# Substitutions in a minibinder against a Paenibacillus HPr domain-containing protein

The target was an HPr domain-containing protein from Paenibacillus, possibly a single domain of it, with this sequence: MRVHEIVIADDLRPEYLQQIVQYANQYRSDIKIRFEAECMQLDAKSILGMMLIPIRRGTRLTIQTKGADEEEAIEMMSSMLEKKEHQV

The starting design was a helical minibinder of 89 residues: KKALVYSIMKLMESEVANLDSDPNGYEKAEFLAKHMSDKTAKAVISMIFPEDSKEAKEMFKIFKKKVRKIKKQLLKWVKKNKKKKLLNQ

Predicted starting complex, target first:
Amino acid sequence: MRVHEIVIADDLRPEYLQQIVQYANQYRSDIKIRFEAECMQLDAKSILGMMLIPIRRGTRLTIQTKGADEEEAIEMMSSMLEKKEHQV
Amino acid sequence: KKALVYSIMKLMESEVANLDSDPNGYEKAEFLAKHMSDKTAKAVISMIFPEDSKEAKEMFKIFKKKVRKIKKQLLKWVKKNKKKKLLNQ
């Protein structure tokens, strides 16, 4: 199991969120997004779940991956979530 | 960005269709059905389109209807699978 805490640099716009969900679904590992302040956990592979709460700039969250490719999955997720969104 | 909204709606339908094969499907469906609402739809549309734009109003109506449909589908699925919520052991 891999765990990485981040603070979101830019609001996660729906087009980028859709890409994150699509990439997350390429991994065998479970990928969870935990919100420190909300005691809430979302499945990064679920577009329905990821739509529930707008993830805004400055949101503190924790990425958790568990499975055969958990190291690759957490590196991909961390990269995408820490990356500044350049396109609308 | 109407294409983006339709793409998201496609993904939403696919996720519901795959619930039967998801080992955590019951808990996932129950959680989602509890939290999805018209506010979910407004939040998504507001991030894609300028507030009060013609496109925002049009797409909100379409997307809101979809969110409501998906929520009803999730609730129906949860009721159907309530007897099966115990893990297979």

The site on the target combined helix, strand and loop. Its hydrophobic centre was a helical stretch carrying I47, L48, M51 and L52, flanked by the loop residues S46 and P54. Another helix contributed P14, E15, Q18 and V21, just after the loop holding L12 and R13, and a strand supplied M40, Q41, L42 and D43.

All structures and binding effects described here were inferred by computation, and none was measured. Each variant was made from the current lead, meaning the best design up to that point, and was compared with it. Substitutions always refer to the binder.

## Variant 1: H35W

H35W weakened the modelled interaction. In the starting design, this histidine on binder helix 2 lay against target M40 and L52. With tryptophan, the complex could not be predicted reliably, so there were no new contacts to inspect. The larger ring may have been hard to accommodate, and the starting design remained the current lead.

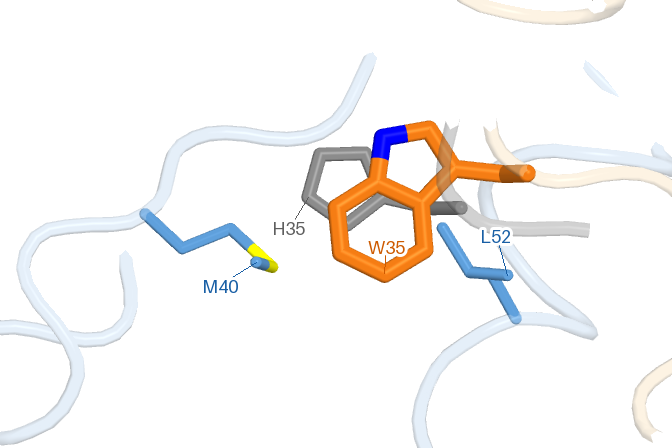
H35W beside target M40 and L52, with the old side chain in gray, the new one in orange and target residues in blue. Each close-up shows one of several predicted models, with close polar atoms joined by dashes; the discussion ignores those that don't recur across predictions.

## Variant 2: L11Y and I70S

Together, L11Y and I70S made the modelled interaction far weaker. L11 on binder helix 1 had rested against target Q18, and I70 on binder helix 4 against target L48. No dependable binding arrangement emerged for the variant. One substitution added bulk and the other removed hydrophobic surface, but this pair alone could not separate their effects. Neither was kept.

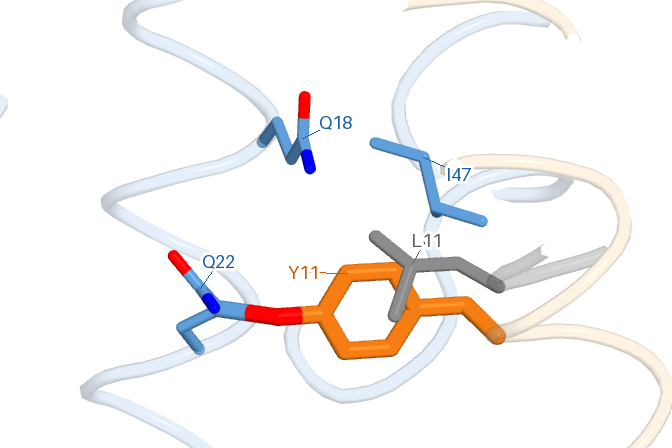
L11Y with target Q18, Q22 and I47.

## Variant 3: L11Q

With L11Q, the modelled interaction became stronger. Leucine had simply touched target Q18, whereas glutamine formed a hydrogen bond to it and also lay against target I47. Glutamine carries an amide on a short hydrocarbon stem, which probably suited this border between polar and hydrophobic surface. This variant became the current lead.

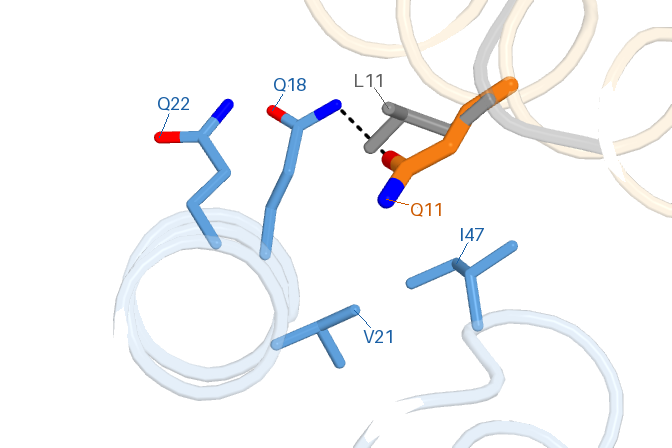
L11Q among target Q18, V21, Q22 and I47.

## Variant 4: Q11E

Q11E left the modelled interaction about the same. Glutamate kept the hydrogen bond to target Q18, settled against that residue and bonded to target Q22 as well, but gave up the contact with target I47. These gains and losses may have balanced between side chains of nearly the same shape. The current lead kept Q11.

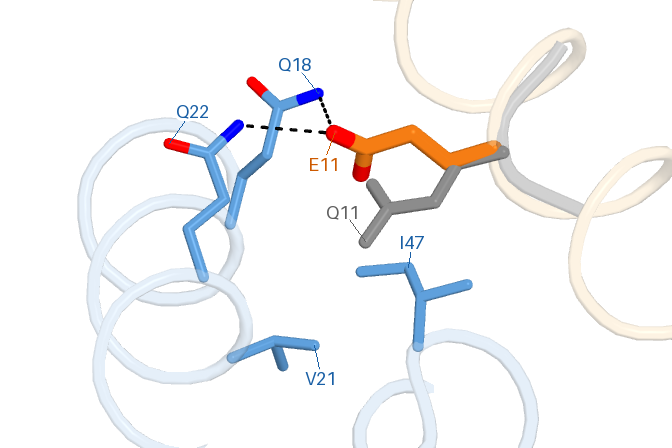
Q11E with target Q18, V21, Q22 and I47.

## Variant 5: V44Y

The modelled interaction grew weaker with V44Y. Valine on binder helix 3 had touched target P14 and M51, and tyrosine reached target L17 too. Meanwhile, binder I8 gained contact with target M51 and binder M12 lost it. The ring may have disturbed the fit around that methionine, so its longer reach was no benefit. V44 was retained.

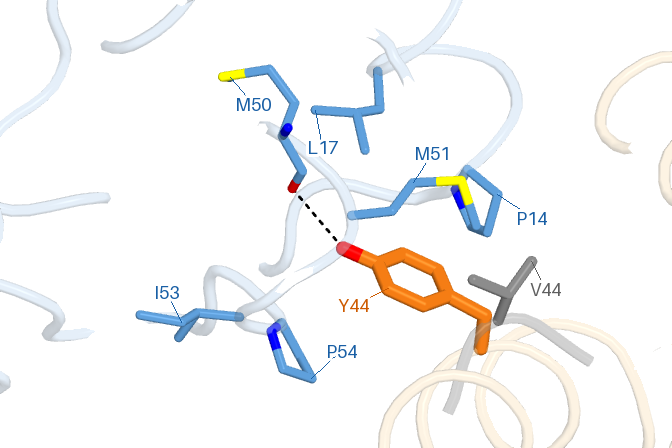
V44Y near target P14, L17, M50, M51, I53 and P54.

## Variant 6: T40M and A43N

Combining T40M and A43N strengthened the modelled interaction. Both sat on binder helix 3. In the current lead, threonine had touched target M51, while methionine spanned target M51 and L52. Alanine had only grazed target P54, while asparagine sat against it. Elsewhere, binder I8 gained contact with target M51, and binder M36 lost contact with target L52.

The longer side chains plausibly covered this hydrophobic patch more fully, although neither was tested alone. Both were carried forward with Q11 in the new current lead.

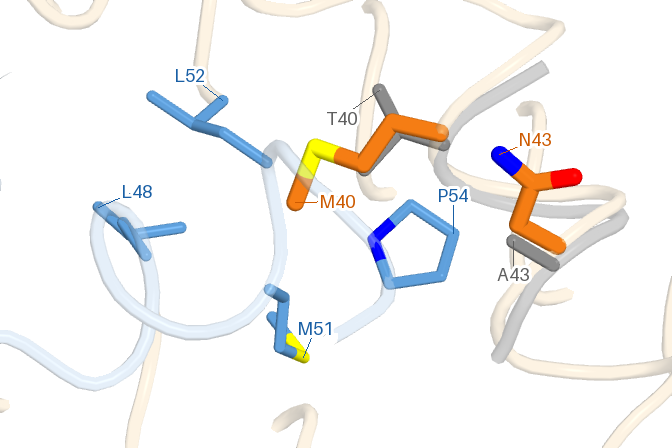
T40M and A43N beside target L48, M51, L52 and P54.

## Variant 7: E15R and L32P

E15R with L32P gave a far weaker modelled interaction. E15 on binder helix 1 had lain against target S46 and L48, forming hydrogen bonds to S46 and to the backbone of target I47 and L48. A carboxylate suits such a place, because backbone NH groups at the start of a helix lack partners within it. Arginine stayed in contact and formed a salt bridge with target D43, but lost those hydrogen bonds.

On binder helix 2, proline still touched target L48 and L52, as leucine had. Binder I8, M12 and I70 lost contact with target Q18, M51 and L48, respectively, while binder L74 reached target L48. The missing hydrogen bonds and proline's tendency to disrupt helices could each have contributed, and the pair was dropped.

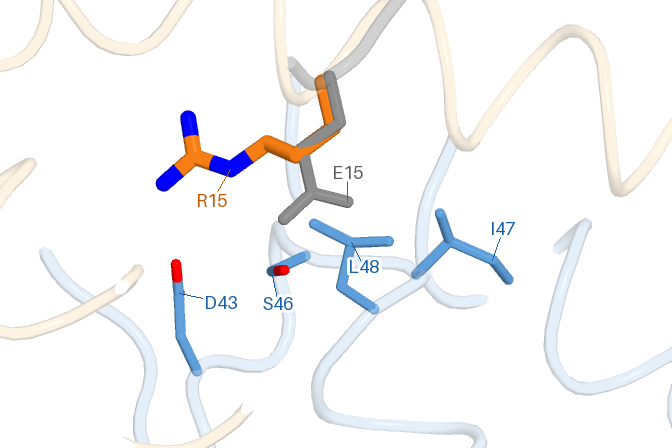
E15R with target D43, S46, I47 and L48.

## Variant 8: Q11W and E15T

The modelled interaction became much weaker with Q11W and E15T. The original side chains had linked binder helix 1 to target Q18 and to the stretch from target S46 to L48, and the variant could not be placed reliably. Tryptophan may have been too bulky, or threonine too short to reach the glutamate's partners. The current lead stood.

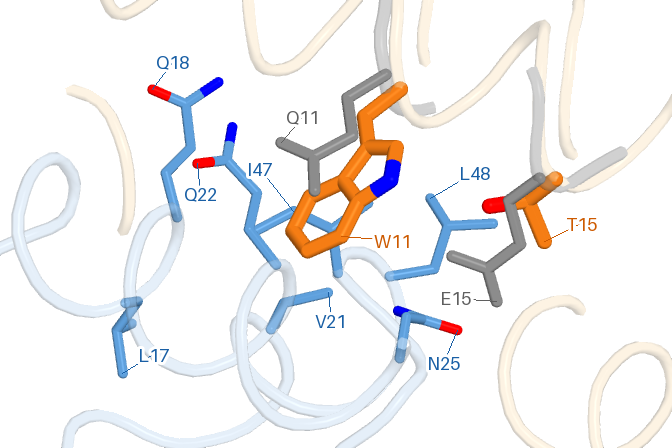
Q11W and E15T laid onto the earlier design's pose, with target L17, Q18, V21, Q22, N25, I47 and L48.

## Variant 9: K39Q

K39Q made no appreciable difference to the modelled interaction. Although this position lay on binder helix 3 next to an interface residue, neither lysine nor glutamine made a persistent contact with the target, which was consistent with the result. The substitution was not kept.

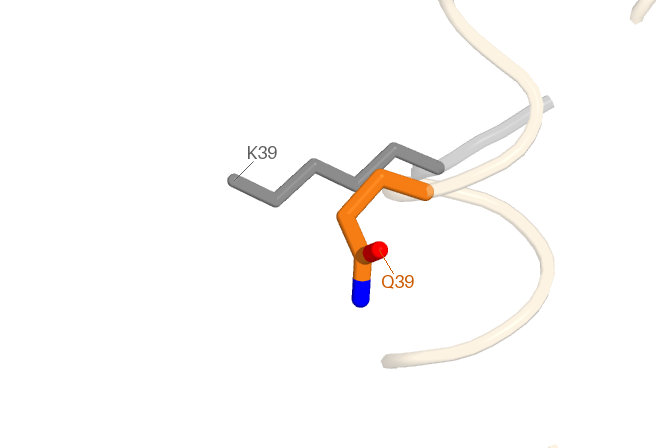
K39Q, with no target residue close enough to be drawn.

## Variant 10: Q11Y

Q11Y greatly weakened the modelled interaction. Tyrosine touched target Q18, Q22 and I47 and formed a hydrogen bond to Q22, but glutamine's bond to Q18 was gone. Binder I8 also lost contact with target Q18, as did binder F63 with target M51. Accommodating the ring may have shifted the surrounding interface at a cost its own contacts could not repay. Q11 stayed.

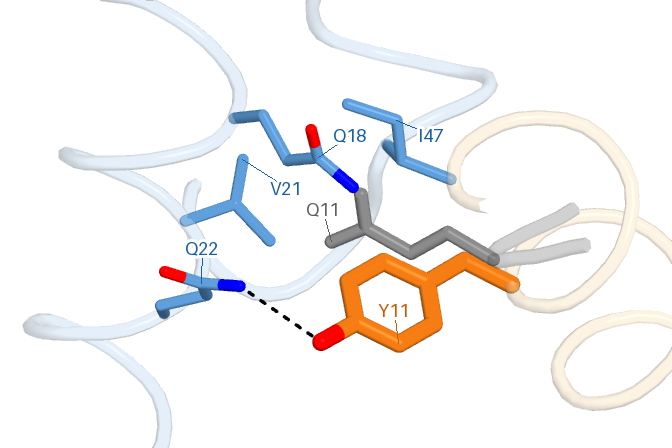
Q11Y among target Q18, V21, Q22 and I47.

## Variant 11: I8Q

After I8Q, the modelled interaction was far weaker. Isoleucine on binder helix 1 had bridged target Q18 and M51, whereas glutamine touched only Q18. Binder S7 lost its hydrogen bond to target Q18, and binder Q11 came to rest against Q18 in place of target I47. A hydrophobic side chain here probably helped seat the helix and position its polar neighbours. The current lead kept I8.

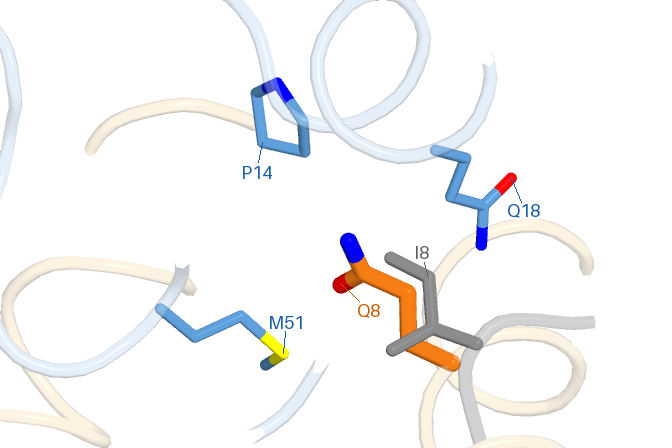
I8Q beside target P14, Q18 and M51.

## Variant 12: E15M

E15M made the modelled interaction much weaker and was set aside. The variant yielded no trustworthy structure of the complex. Methionine has roughly the reach of glutamate but cannot reproduce its hydrogen bonds to target S46 and the backbone of I47 and L48, which suggested that filling the space was insufficient.

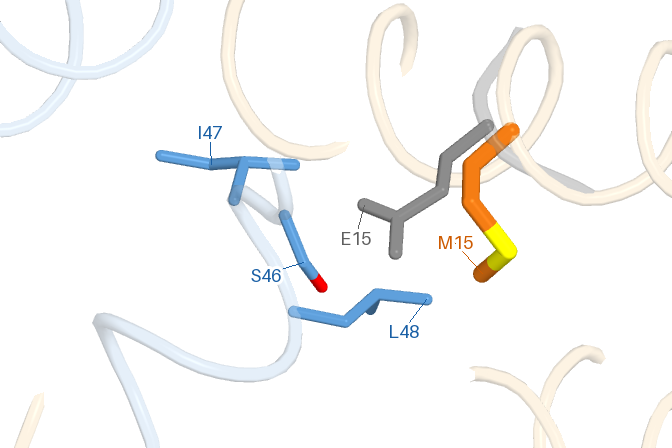
E15M laid onto the earlier design's pose, with target S46, I47 and L48.

## Variant 13: E15H

With E15H, the modelled interaction weakened sharply, and the binder's placement was too uncertain to assign contacts. Histidine can form hydrogen bonds, but its largely neutral ring was probably a poor replacement for a carboxylate beside target S46 and the adjoining backbone. Binder E15 was retained.

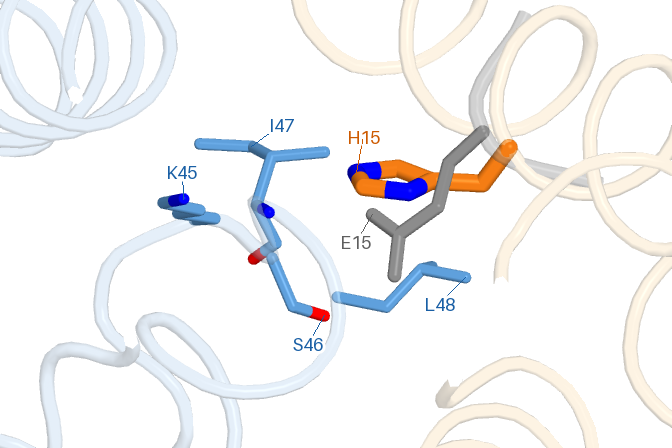
E15H laid onto the earlier design's pose, with target K45, S46, I47 and L48.

## Variant 14: I8K and N24F

Pairing I8K with N24F left the modelled interaction far weaker. Binder I8 had contacted target Q18 and M51, while N24, in a binder loop, had only brushed target D30. No reliable complex was obtained. A charge beside target M51 was a plausible cause, in keeping with I8Q, but an effect of N24F could not be excluded. Neither substitution was carried forward.

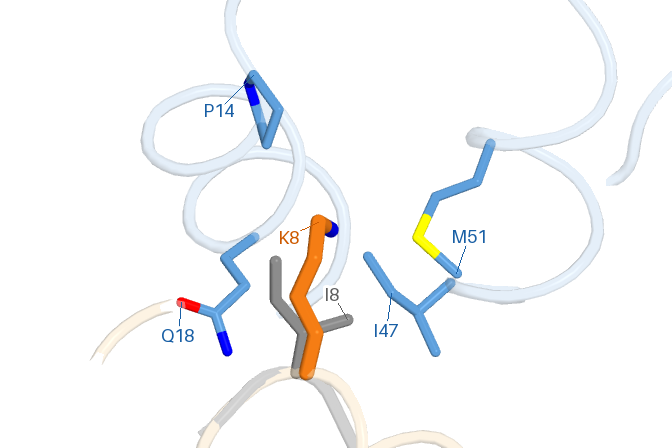
I8K laid onto the earlier design's pose, with target P14, Q18, I47 and M51.

## Variant 15: I70E

The modelled interaction was essentially unchanged by I70E. Isoleucine on binder helix 4 had touched target L48, and glutamate found no lasting partner. That contact appeared dispensable, perhaps because binder M12, L32 and M36 also covered the same leucine. The current lead kept I70.

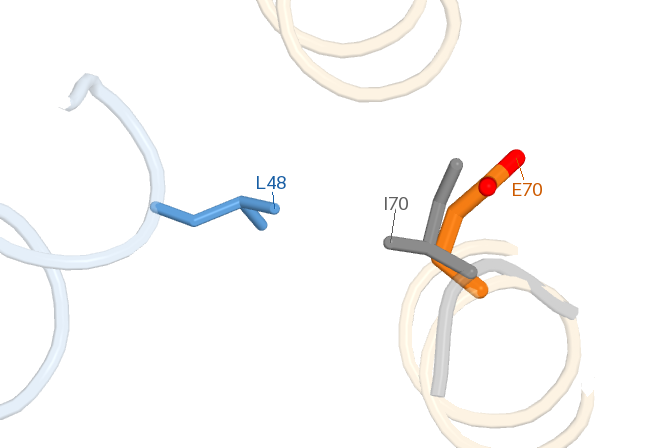
I70E near target L48.

## Variant 16: K85Y

K85Y produced a stronger modelled interaction. The position lay on helix 4 near the binder's C-terminus, and neither lysine nor tyrosine consistently touched the target, so the contacts did not explain the gain. Y85 joined Q11, M40 and N43 in the new current lead.

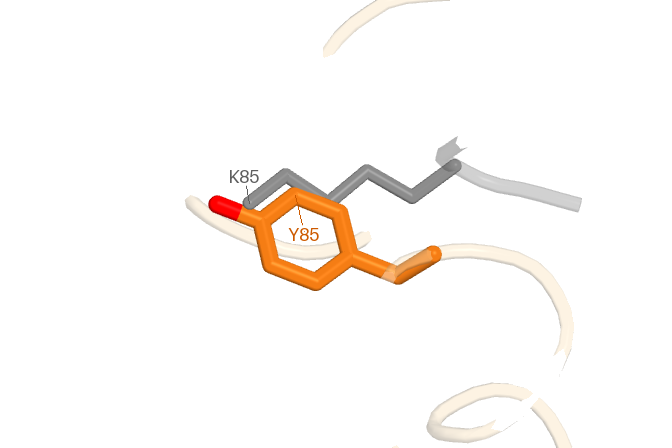
K85Y, with no target residue near enough to be drawn.

## Variant 17: F31N

F31N made the modelled interaction weaker. Phenylalanine on binder helix 2 had lain across target M40, L42 and L52, a hydrophobic patch joining strand and helix. Asparagine made only glancing contact with target Q41 and L52, and was probably too small and polar to cover the patch. F31 was kept.

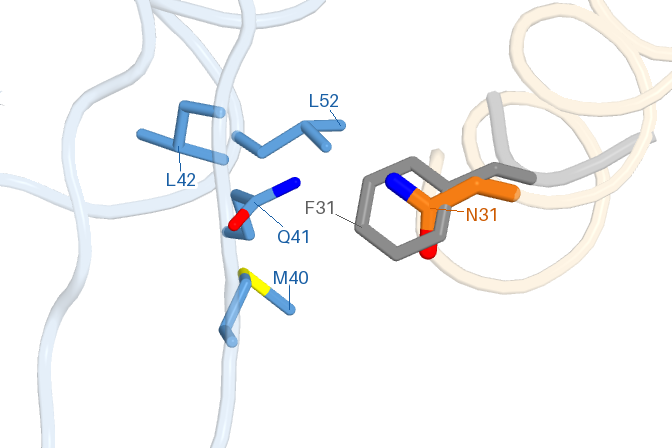
F31N with target M40, Q41, L42 and L52.

## Variant 18: H35N and F60Y

With H35N and F60Y, the modelled interaction held about level. Asparagine preserved histidine's contact with target L52 but lost that with target M40. Position 60 on binder helix 4 had no regular target contact before or after. Unless the substitutions offset each other, binder position 35 tolerated a smaller side chain better than it had tryptophan. The current lead was unchanged.

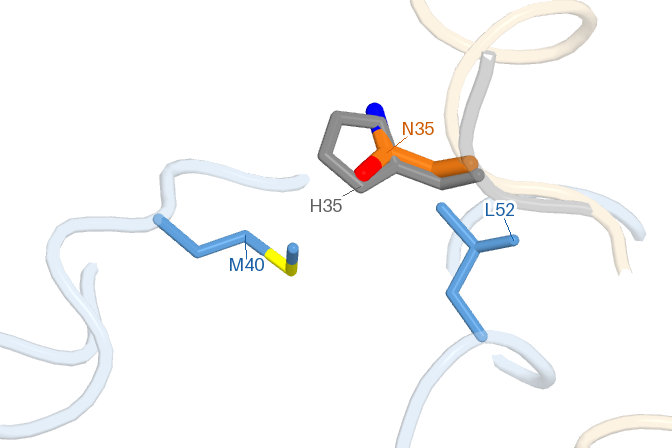
H35N beside target M40 and L52.

## Variant 19: Q11Y

Made in the current lead carrying Y85, Q11Y gave a far weaker modelled interaction. Tyrosine lay against target Q18 and Q22 and formed a hydrogen bond to Q22, replacing glutamine's bond to Q18 and its contact with target I47. Binder F63 again lost target M51, supporting the inference that a ring here disturbed the wider interface. The substitution was dropped.

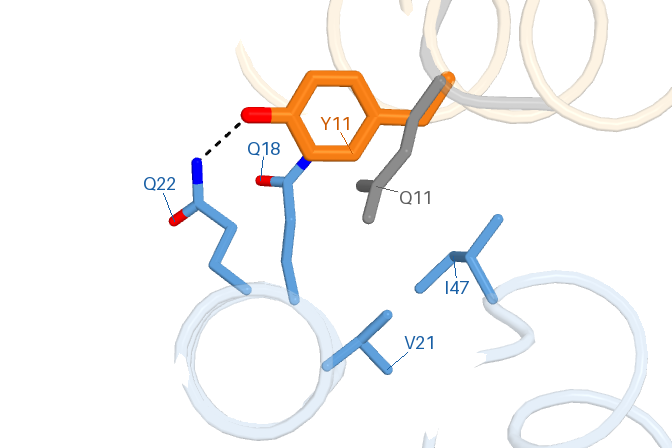
Q11Y with target Q18, V21, Q22 and I47.

## The final design

The best design overall was variant 16, which carried L11Q, T40M, A43N and K85Y. Its modelled interaction was far stronger than that of the starting design, and its interface was predicted with confidence.

Its sequence was: KKALVYSIMKQMESEVANLDSDPNGYEKAEFLAKHMSDKMAKNVISMIFPEDSKEAKEMFKIFKKKVRKIKKQLLKWVKKNKKKYLLNQ

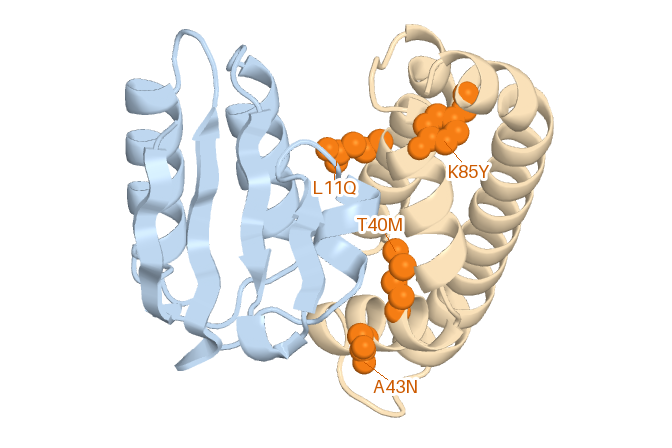
The whole final complex, with the target in pale blue, the binder in pale orange and side chains that differ from the start as orange spheres.

## What this target wants from a binder

The predictions favored hydrophobic coverage of target L48, M51 and L52, bordered by well-placed hydrogen bonds. Binder helix 1 was especially sensitive. It did best with glutamate at position 15, facing target S46 and the backbone of I47 and L48, and with hydrophobic isoleucine at position 8, against target M51. At binder position 11, the preference was for a slender polar side chain, glutamine or glutamate, able to bond to target Q18.

On binder helix 2, the predictions favored aromatic F31 over target M40, L42 and L52. On binder helix 3, they favored compact V44, with M40 and N43 as a pair. Binder Y85 helped for no evident structural reason, while positions 39 and 70 tolerated the substitutions tried.

The predicted liabilities in the binder were large aromatic rings at positions 11, 35 and 44, polar replacements at 8 and 31, and loss of the carboxylate at 15. Extra contacts from a larger side chain were best avoided when they came at the expense of these anchoring hydrogen bonds or the fit around target M51.